Scientist: How does this 78-residue minibinder sit on its target, a bacterial beta-lactamase-inhibitor-like PepSY-like domain-containing protein?

Target: MKKILITATALFSTLLLCIGSNAQGTAVPSEVLSSFNAHFKNPQMSRWVAIHDSHVATFTMDGQNWRDAYFTNEGDFKGVGHYITFDQLPIGVQEKLNNDYNSYGIIELYQFDCTESGICFFATMRNEKNTLTLKLDDLGYVAYSKKDKIKQIKPTDALAATTKSKNQ

Starting design: MKSHAEKLEEAYKERKEEFKEFLKELLEEYLEQIEESDDPAEIFELTEQFFEILAEAYEEFRREMRLYERLLLMERMR

Structure prediction before any mutation:
């Protein structure tokens, strides 16, 4: 009985993980791999995602500092990004966030080193009502801003029904 | 003729629908298996596996959605 149950459970888990994890495709074009290895020394633990006309490698060169490398499907290097802390921002960006966005808490900061346009920063910020997404240059100019109202998942009808039953 | 940003948004929407269908199928299979079981130990094992599969699928989906957002933001650098 234990052997049969374990085997069935293992097959179920393996099948579902394979279906879910393999939906992205696994073939990386040779031009992309060549470009990646030309731009980065000794990349380790590389994990690739194919997104439309781009391939993105998430990798490390030292086991601790993770990078995202962005390529077109033809192997053109678009740039490299990584997560940063507030203290790692250029002073002009720090001042911009503190002066104009001080009502928001910082959720995530990301530096992107673009081959064509230089360094920019993506900030995700949040207050009680809204999530704010910013794109800033290294001087603190905001090139793009998007504000989204925070949505919350409401309790299920089953939870609501249980609560009403207890109160009656 | 669709722009690059529009094609990327369509790709994002397709991935979102794939994740929704995966969640639906996973839940349906889990519920069917626990309904067919009258062994508490089997139910606990199936439930642990369900949440393990779900957690891994969430981490993959979360990573993909962040990459879509970044790719869209790169388009808005121009």

Colleague: The complexes are modeled, so every structure and binding outcome is a prediction, not a measurement. The binder has two helices, and the end of the second lies across the target's strands. There its Leu67 and Leu71 meet target Ile51 and Tyr70, while its Leu73 rests against target Phe122, Thr133 and Tyr144. Binder Arg66 and Arg70 pair with target Glu108, and binder Arg63 sits near another positive charge, target Arg47. The first helix begins beside the target's His52 and Asp53 loop.

Scientist: Each round builds on the best design so far, the parent. The first puts valine in place of both binder Arg15, which touches target Gln24, and binder Leu67, which touches target Val49, Ile51, Val56 and Tyr70. What happens?

Colleague: It ranks about the same, so the parent stays. Val15 meets target Ile19, and Val67 keeps the three aliphatic partners but loses target Tyr70. That patch seems to tolerate a smaller hydrophobic side chain.

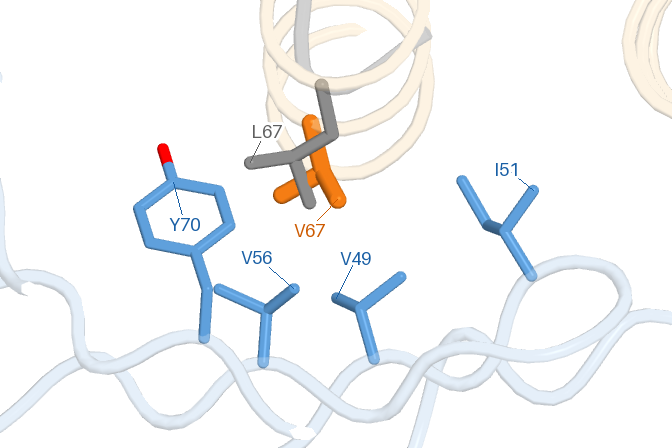
Valine (orange) in place of binder Leu67 (gray), with target Val49, Ile51, Val56 and Tyr70 in blue. Only one of the repeated predictions is pictured each time, with dashes for its possible hydrogen bonds; some don't hold up in repeat predictions, and the text doesn't count them.

Scientist: What about isoleucine in place of that same Leu67, with lysine in place of Arg66, the partner of target Glu108?

Colleague: This design is predicted to bind more tightly and becomes the parent. Lys66 keeps the salt bridge, and Ile67 covers target Val49, Ile51 and Val56. The binder shifts, its Arg63 hydrogen bonding to the backbone of target Arg47 and its Arg70 reaching target Tyr70, though its Arg78 loses a salt bridge to target Glu116. The helix may be better seated, but neither mutation can be credited alone.

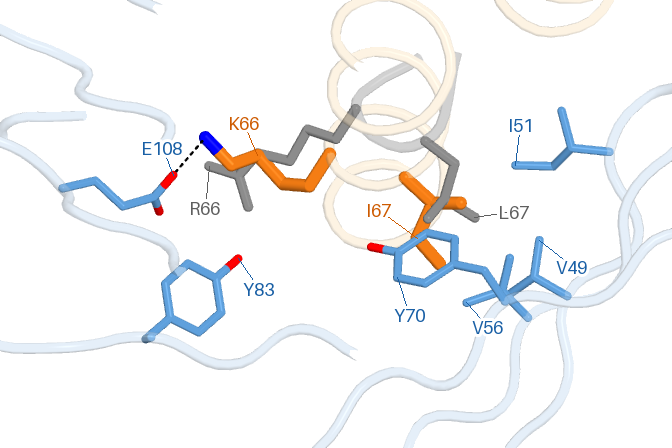
Isoleucine in place of Leu67 and lysine in place of Arg66, with target Val49, Ile51, Val56 and Glu108.

Scientist: Next come phenylalanine in place of Leu8, which rests on target His52, leucine in place of Glu42, and phenylalanine in place of Leu46. Those two old residues only graze target Met1 and Lys3, respectively.

Colleague: Predicted affinity falls, and the mutations are dropped. Phe8 spreads over target Ile51, His52 and Asp53, and Phe46 meets target Leu5, which Leu42 brushes. Other contacts form too, but binder Leu73 loses target Thr133, binder Arg70 loses target Tyr70, and binder Arg76 loses its backbone hydrogen bond to target Lys135. The added bulk may disturb the fit along the strands.

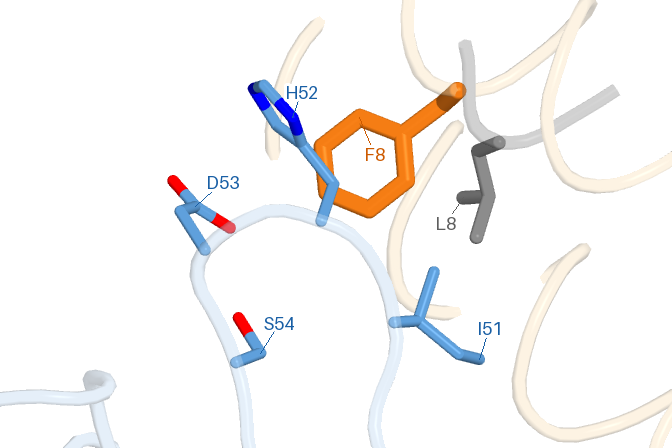
Phenylalanine in place of Leu8, with target Ile51, His52, Asp53 and Ser54.

Scientist: And tryptophan in place of Lys7, methionine in place of Glu18, and isoleucine in place of Leu46? Lys7 lies against target His52, Glu18 against target Ile19, and Leu46 skims target Lys3.

Colleague: Predicted affinity holds level, so none is kept. The binder moves, with Trp7 still on target His52, Ile46 on target Ile4, and Met18 just reaching target Leu17 and Cys18. The large ring finds no additional partner, which may limit its value.

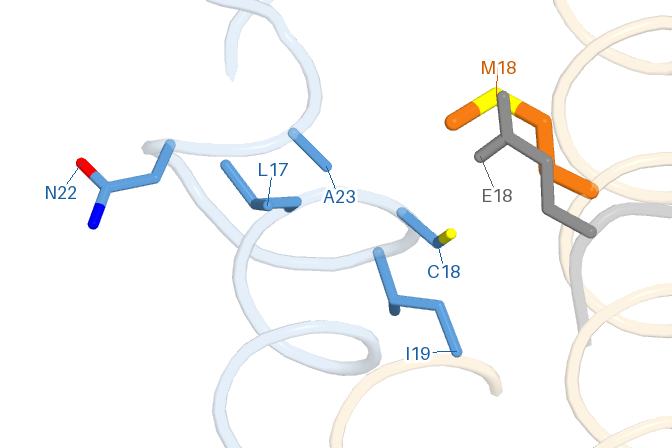
Methionine in place of Glu18, with target Leu17, Cys18 and Ile19.

Scientist: Now histidine goes in place of binder Arg70, and glycine in place of Met77, which has no stable partner. The arginine lies among target Tyr70, Tyr83, Tyr110 and Phe122, hydrogen bonding to Tyr83 and pairing with target Glu108.

Colleague: The pair is computed to be favorable and is carried forward. His70 keeps those aromatic neighbors and hydrogen bonds to target Tyr70. The binder resettles, its Arg62 pairs with target Glu108, and Gly77 brushes target Ala143 and Tyr144. A compact polar ring plausibly suits this aromatic pocket better than a long charged chain, though a more flexible tail could also contribute.

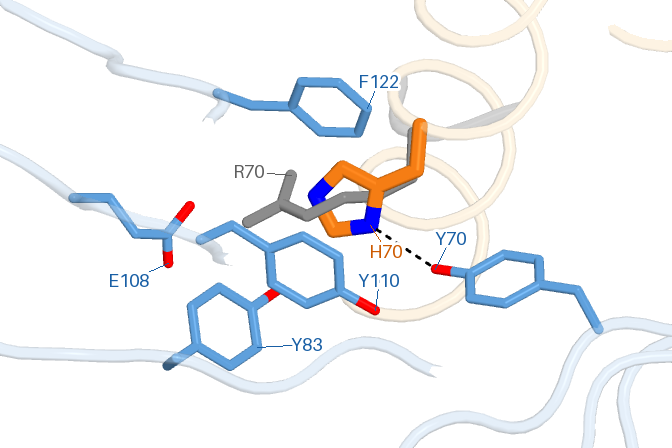
Histidine in place of binder Arg70, with target Tyr70, Tyr83, Glu108, Tyr110 and Phe122.

Scientist: What of glutamate in place of His4, aspartate in place of Glu59, and histidine in place of Arg63? His4 hydrogen bonds to target Asp53, and Glu59 has no lasting contact. Arg63 lies against target Arg47, bonding to its backbone and to target Thr58.

Colleague: Predicted affinity rises, making this the parent. Asp59 forms a salt bridge and a backbone hydrogen bond with target Arg47. His63 still touches that arginine and bonds to target Thr58. Glu4 bonds to target His52, although it sits near the like charge of target Asp53, and binder Arg62 loses its salt bridge. Trading repulsion for attraction around target Arg47 is a likely explanation, but the three mutations are not separated.

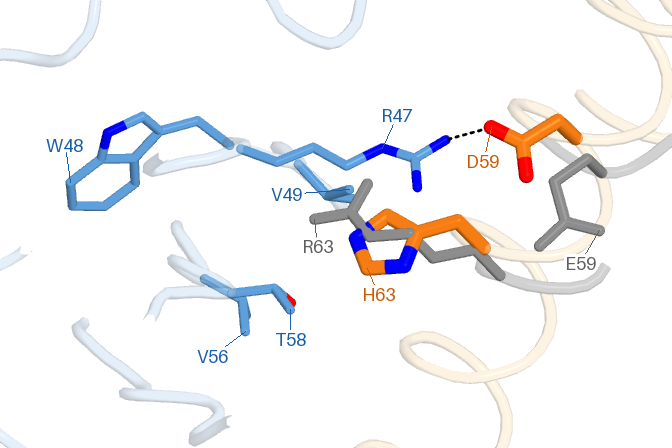
Histidine in place of Arg63 and aspartate in place of Glu59, with target Arg47, Val49 and Thr58.

Scientist: Suppose histidine goes in place of Lys7, on target His52, and glutamate in place of Arg76, which leans on target Tyr144 and has that backbone bond to target Lys135.

Colleague: The design ranks alongside the parent, which is retained. All those contacts survive. Charge reversal at binder position 76 is probably tolerated because the hydrogen bond uses the main chain.

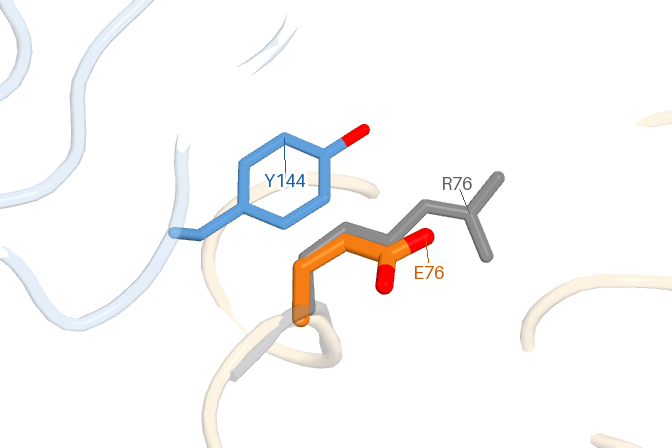
Glutamate in place of Arg76, with target Tyr144.

Scientist: How about tyrosine in place of Phe19 and glutamine in place of Glu42? The old residues only skim target Ile19 and Leu5, respectively.

Colleague: These are computed to be neutral and are left behind. Tyr19 stays marginal and Gln42 has no regular partner, suggesting that neither position contributes much.

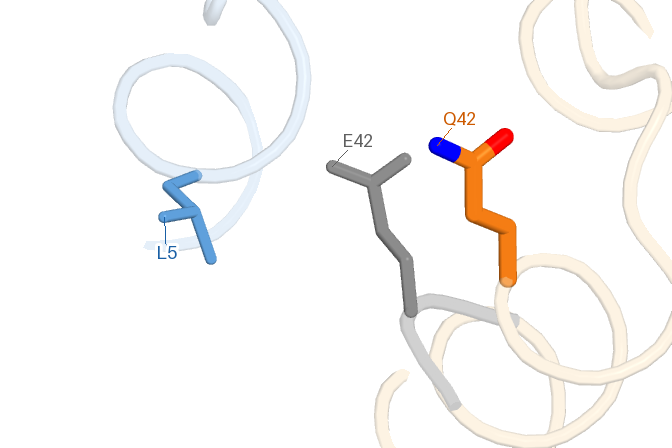
Glutamine in place of Glu42, with target Leu5.

Scientist: And glutamine in place of Glu42, near target Leu5, together with lysine in place of binder Arg78, which now has no consistent contact?

Colleague: Predicted affinity hardly moves, and the parent stands. Neither new residue engages the target, though binder Glu29 meets target Leu5. Exchanging positive residues on a free tail would be expected to matter little.

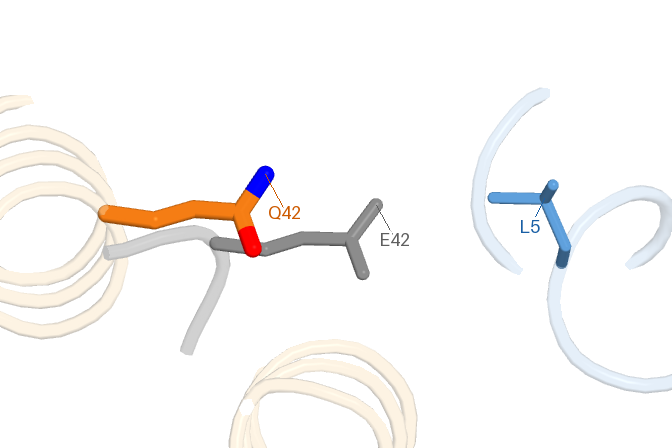
Glutamine in place of Glu42, shown with target Leu5.

Scientist: This round has histidine in place of Glu18, now just brushing target Ile19, and glutamate in place of Arg76, beside target Lys135 and Tyr144.

Colleague: It is predicted to bind about as tightly, so it is set aside. His18 finds no firm partner, while Glu76 preserves both contacts. Again, the arginine's charge looks dispensable.

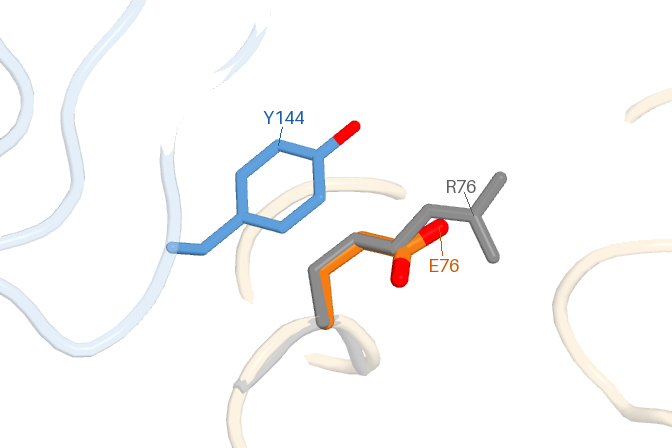
Glutamate in place of Arg76, beside target Tyr144.

Scientist: What if histidine in place of Glu18 comes with leucine in place of Gln33 and glutamine in place of Glu69? Gln33 rests on target Ile4 and Ala8, while Glu18 grazes target Ile19 and Glu69 target Thr133.

Colleague: The ranking is essentially unchanged, and nothing carries forward. His18 now meets target Leu15, Leu33 meets target Leu5, and Gln69 lightly touches target Thr124 and Thr133. Rearranging contacts along the target's N-terminal helix seems to offer little.

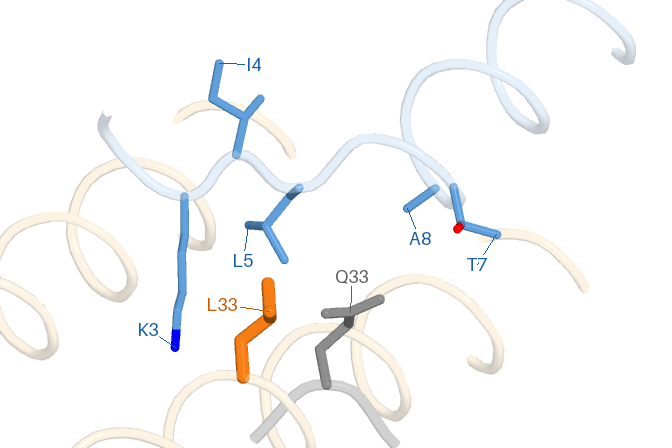
Leucine in place of Gln33, with target Ile4, Leu5 and Ala8.

Scientist: Consider valine in place of both Phe22 and Ile53, plus arginine in place of Glu56. Phe22 covers target Leu15 and Ile19, Ile53 touches target Phe12, and Glu56 skims target Leu16.

Colleague: Predicted affinity is about the same, and the parent remains. None of the new residues holds a contact. Losing that hydrophobic packing at no evident cost suggests this target helix carries little of the predicted binding.

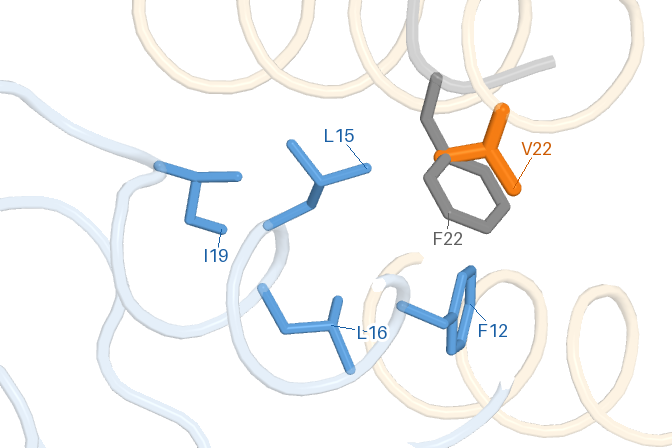
Valine in place of Phe22, with target Phe12, Leu15, Leu16 and Ile19.

Scientist: What follows from tryptophan in place of Phe19, at the edge of target Ile19, and isoleucine in place of Gln33, on target Ile4 and Ala8?

Colleague: It ranks level with the parent and is not adopted. The binder shifts, leaving Trp19 without a stable contact and Ile33 only grazing target Ile4. Extra hydrophobicity probably has little to bury itself against here.

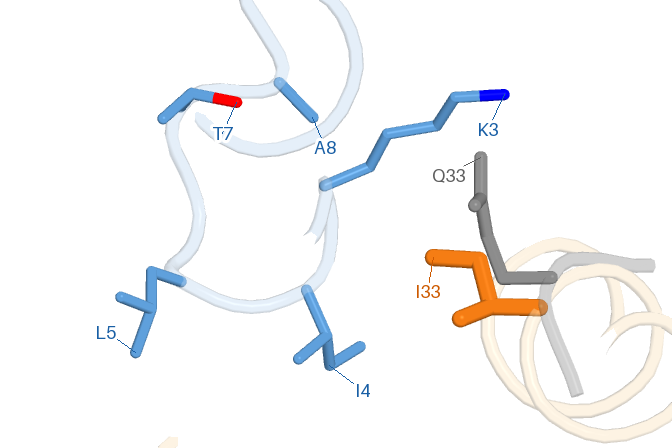
Isoleucine in place of Gln33, with target Ile4, Leu5 and Ala8.

Scientist: And asparagine in place of Glu42, which brushes target Leu5, with lysine in place of Ile53, which lies on target Phe12?

Colleague: The combination is computed to be neutral, so the parent continues. The binder repositions, and neither new side chain holds on to the target. The contact with target Phe12 again appears expendable.

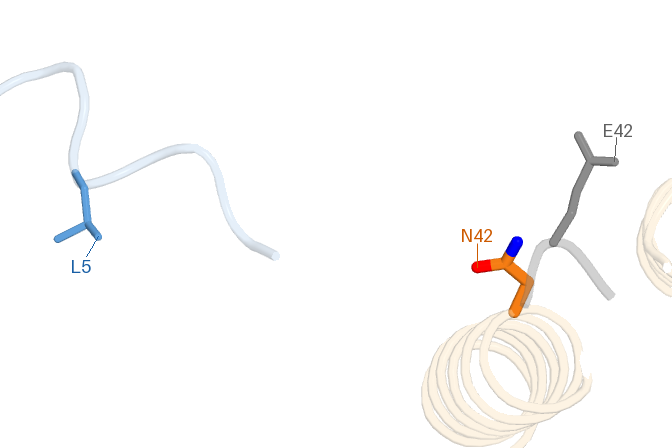
Asparagine in place of Glu42, with target Leu5.

Scientist: Take tyrosine in place of Phe19, faintly touching target Ile19, and asparagine in place of Arg76, at target Lys135 and Tyr144.

Colleague: There is no real change in predicted affinity, and neither is kept. Tyr19 has no persistent partner, while Asn76 retains both contacts, so a long side chain seems unnecessary there.

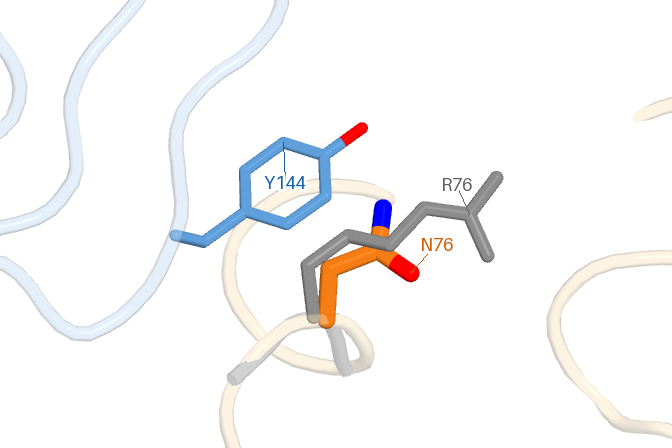
Asparagine in place of Arg76, with target Tyr144.

Scientist: How does aspartate in place of Glu29 fare with valine in place of Ile53? The originals contact target Leu11 and Phe12, respectively.

Colleague: That design ranks much like the parent, which stays. Asp29 only skims target Thr7, and Val53 still reaches target Phe12. Shorter side chains appear acceptable along this helix.

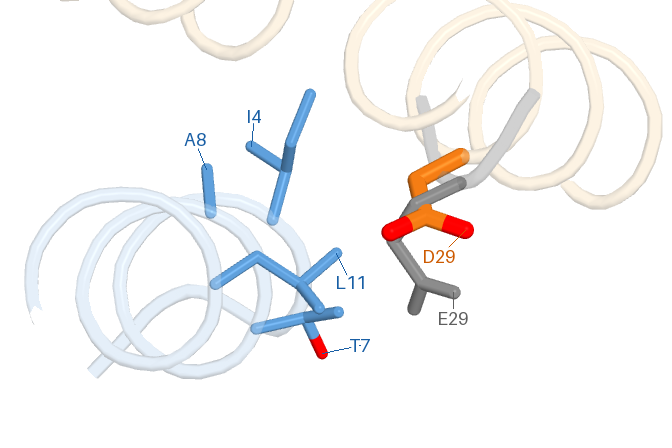
Aspartate in place of Glu29, with target Ile4, Thr7, Ala8 and Leu11.

Scientist: What about lysine in place of Glu32, which lacks a regular partner, and methionine in place of Arg76, at target Lys135 and Tyr144?

Colleague: It is predicted to bind about equally well and is not taken up. Lys32 remains unengaged, and Met76 keeps the backbone bond and the packing, consistent with a position that accepts varied chemistry.

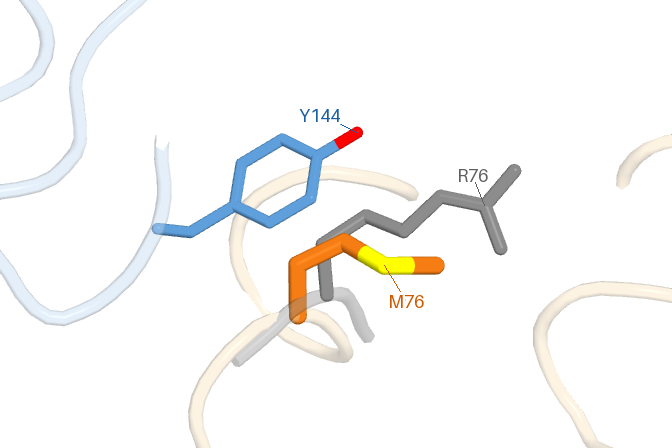
Methionine in place of Arg76, with target Tyr144.

Scientist: Which design is best overall?

Colleague: The one from round six, which ranks far better than the start. It carries Glu4, Asp59, His63, Lys66, Ile67, His70 and Gly77, and its interface is predicted with confidence.

Final design: MKSEAEKLEEAYKERKEEFKEFLKELLEEYLEQIEESDDPAEIFELTEQFFEILAEAYDEFRHEMKIYEHLLLMERGR

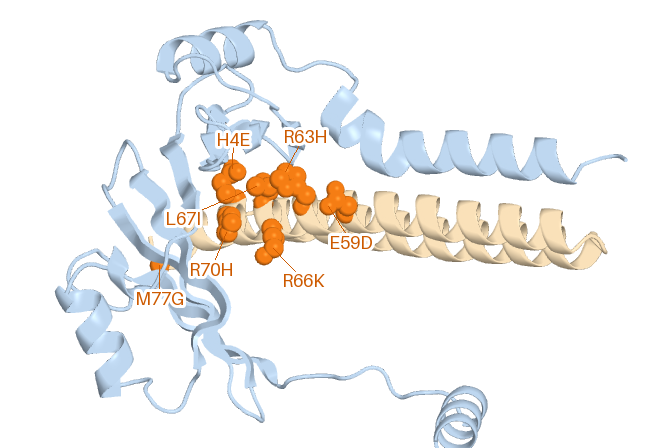
The whole final complex, with the target pale blue, the binder pale orange, and side chains that differ from the start as orange spheres.

Scientist: So what does this target want from a binder?

Colleague: The predictions favor a helix fitted closely to the target's strands, although every gain comes from grouped mutations. On the binder, they favor an acid at 59 and histidine at 63 beside target Arg47, lysine at 66 for target Glu108, a branched hydrophobic residue at 67 over target Val49, Ile51 and Val56, and a compact polar ring at 70 in the aromatic pocket. Binder Leu71, Leu73 and Met74 supply hydrophobic packing, though they are never varied. Position 76 keeps its backbone bond to target Lys135 with every side chain tried.

The predictions argue against placing positive charge beside target Arg47, and against the combined hydrophobic mutations at binder positions 8, 42 and 46, which may unseat the strand contacts. Reworking the surface that faces the target's N-terminal helix offers no computed gain.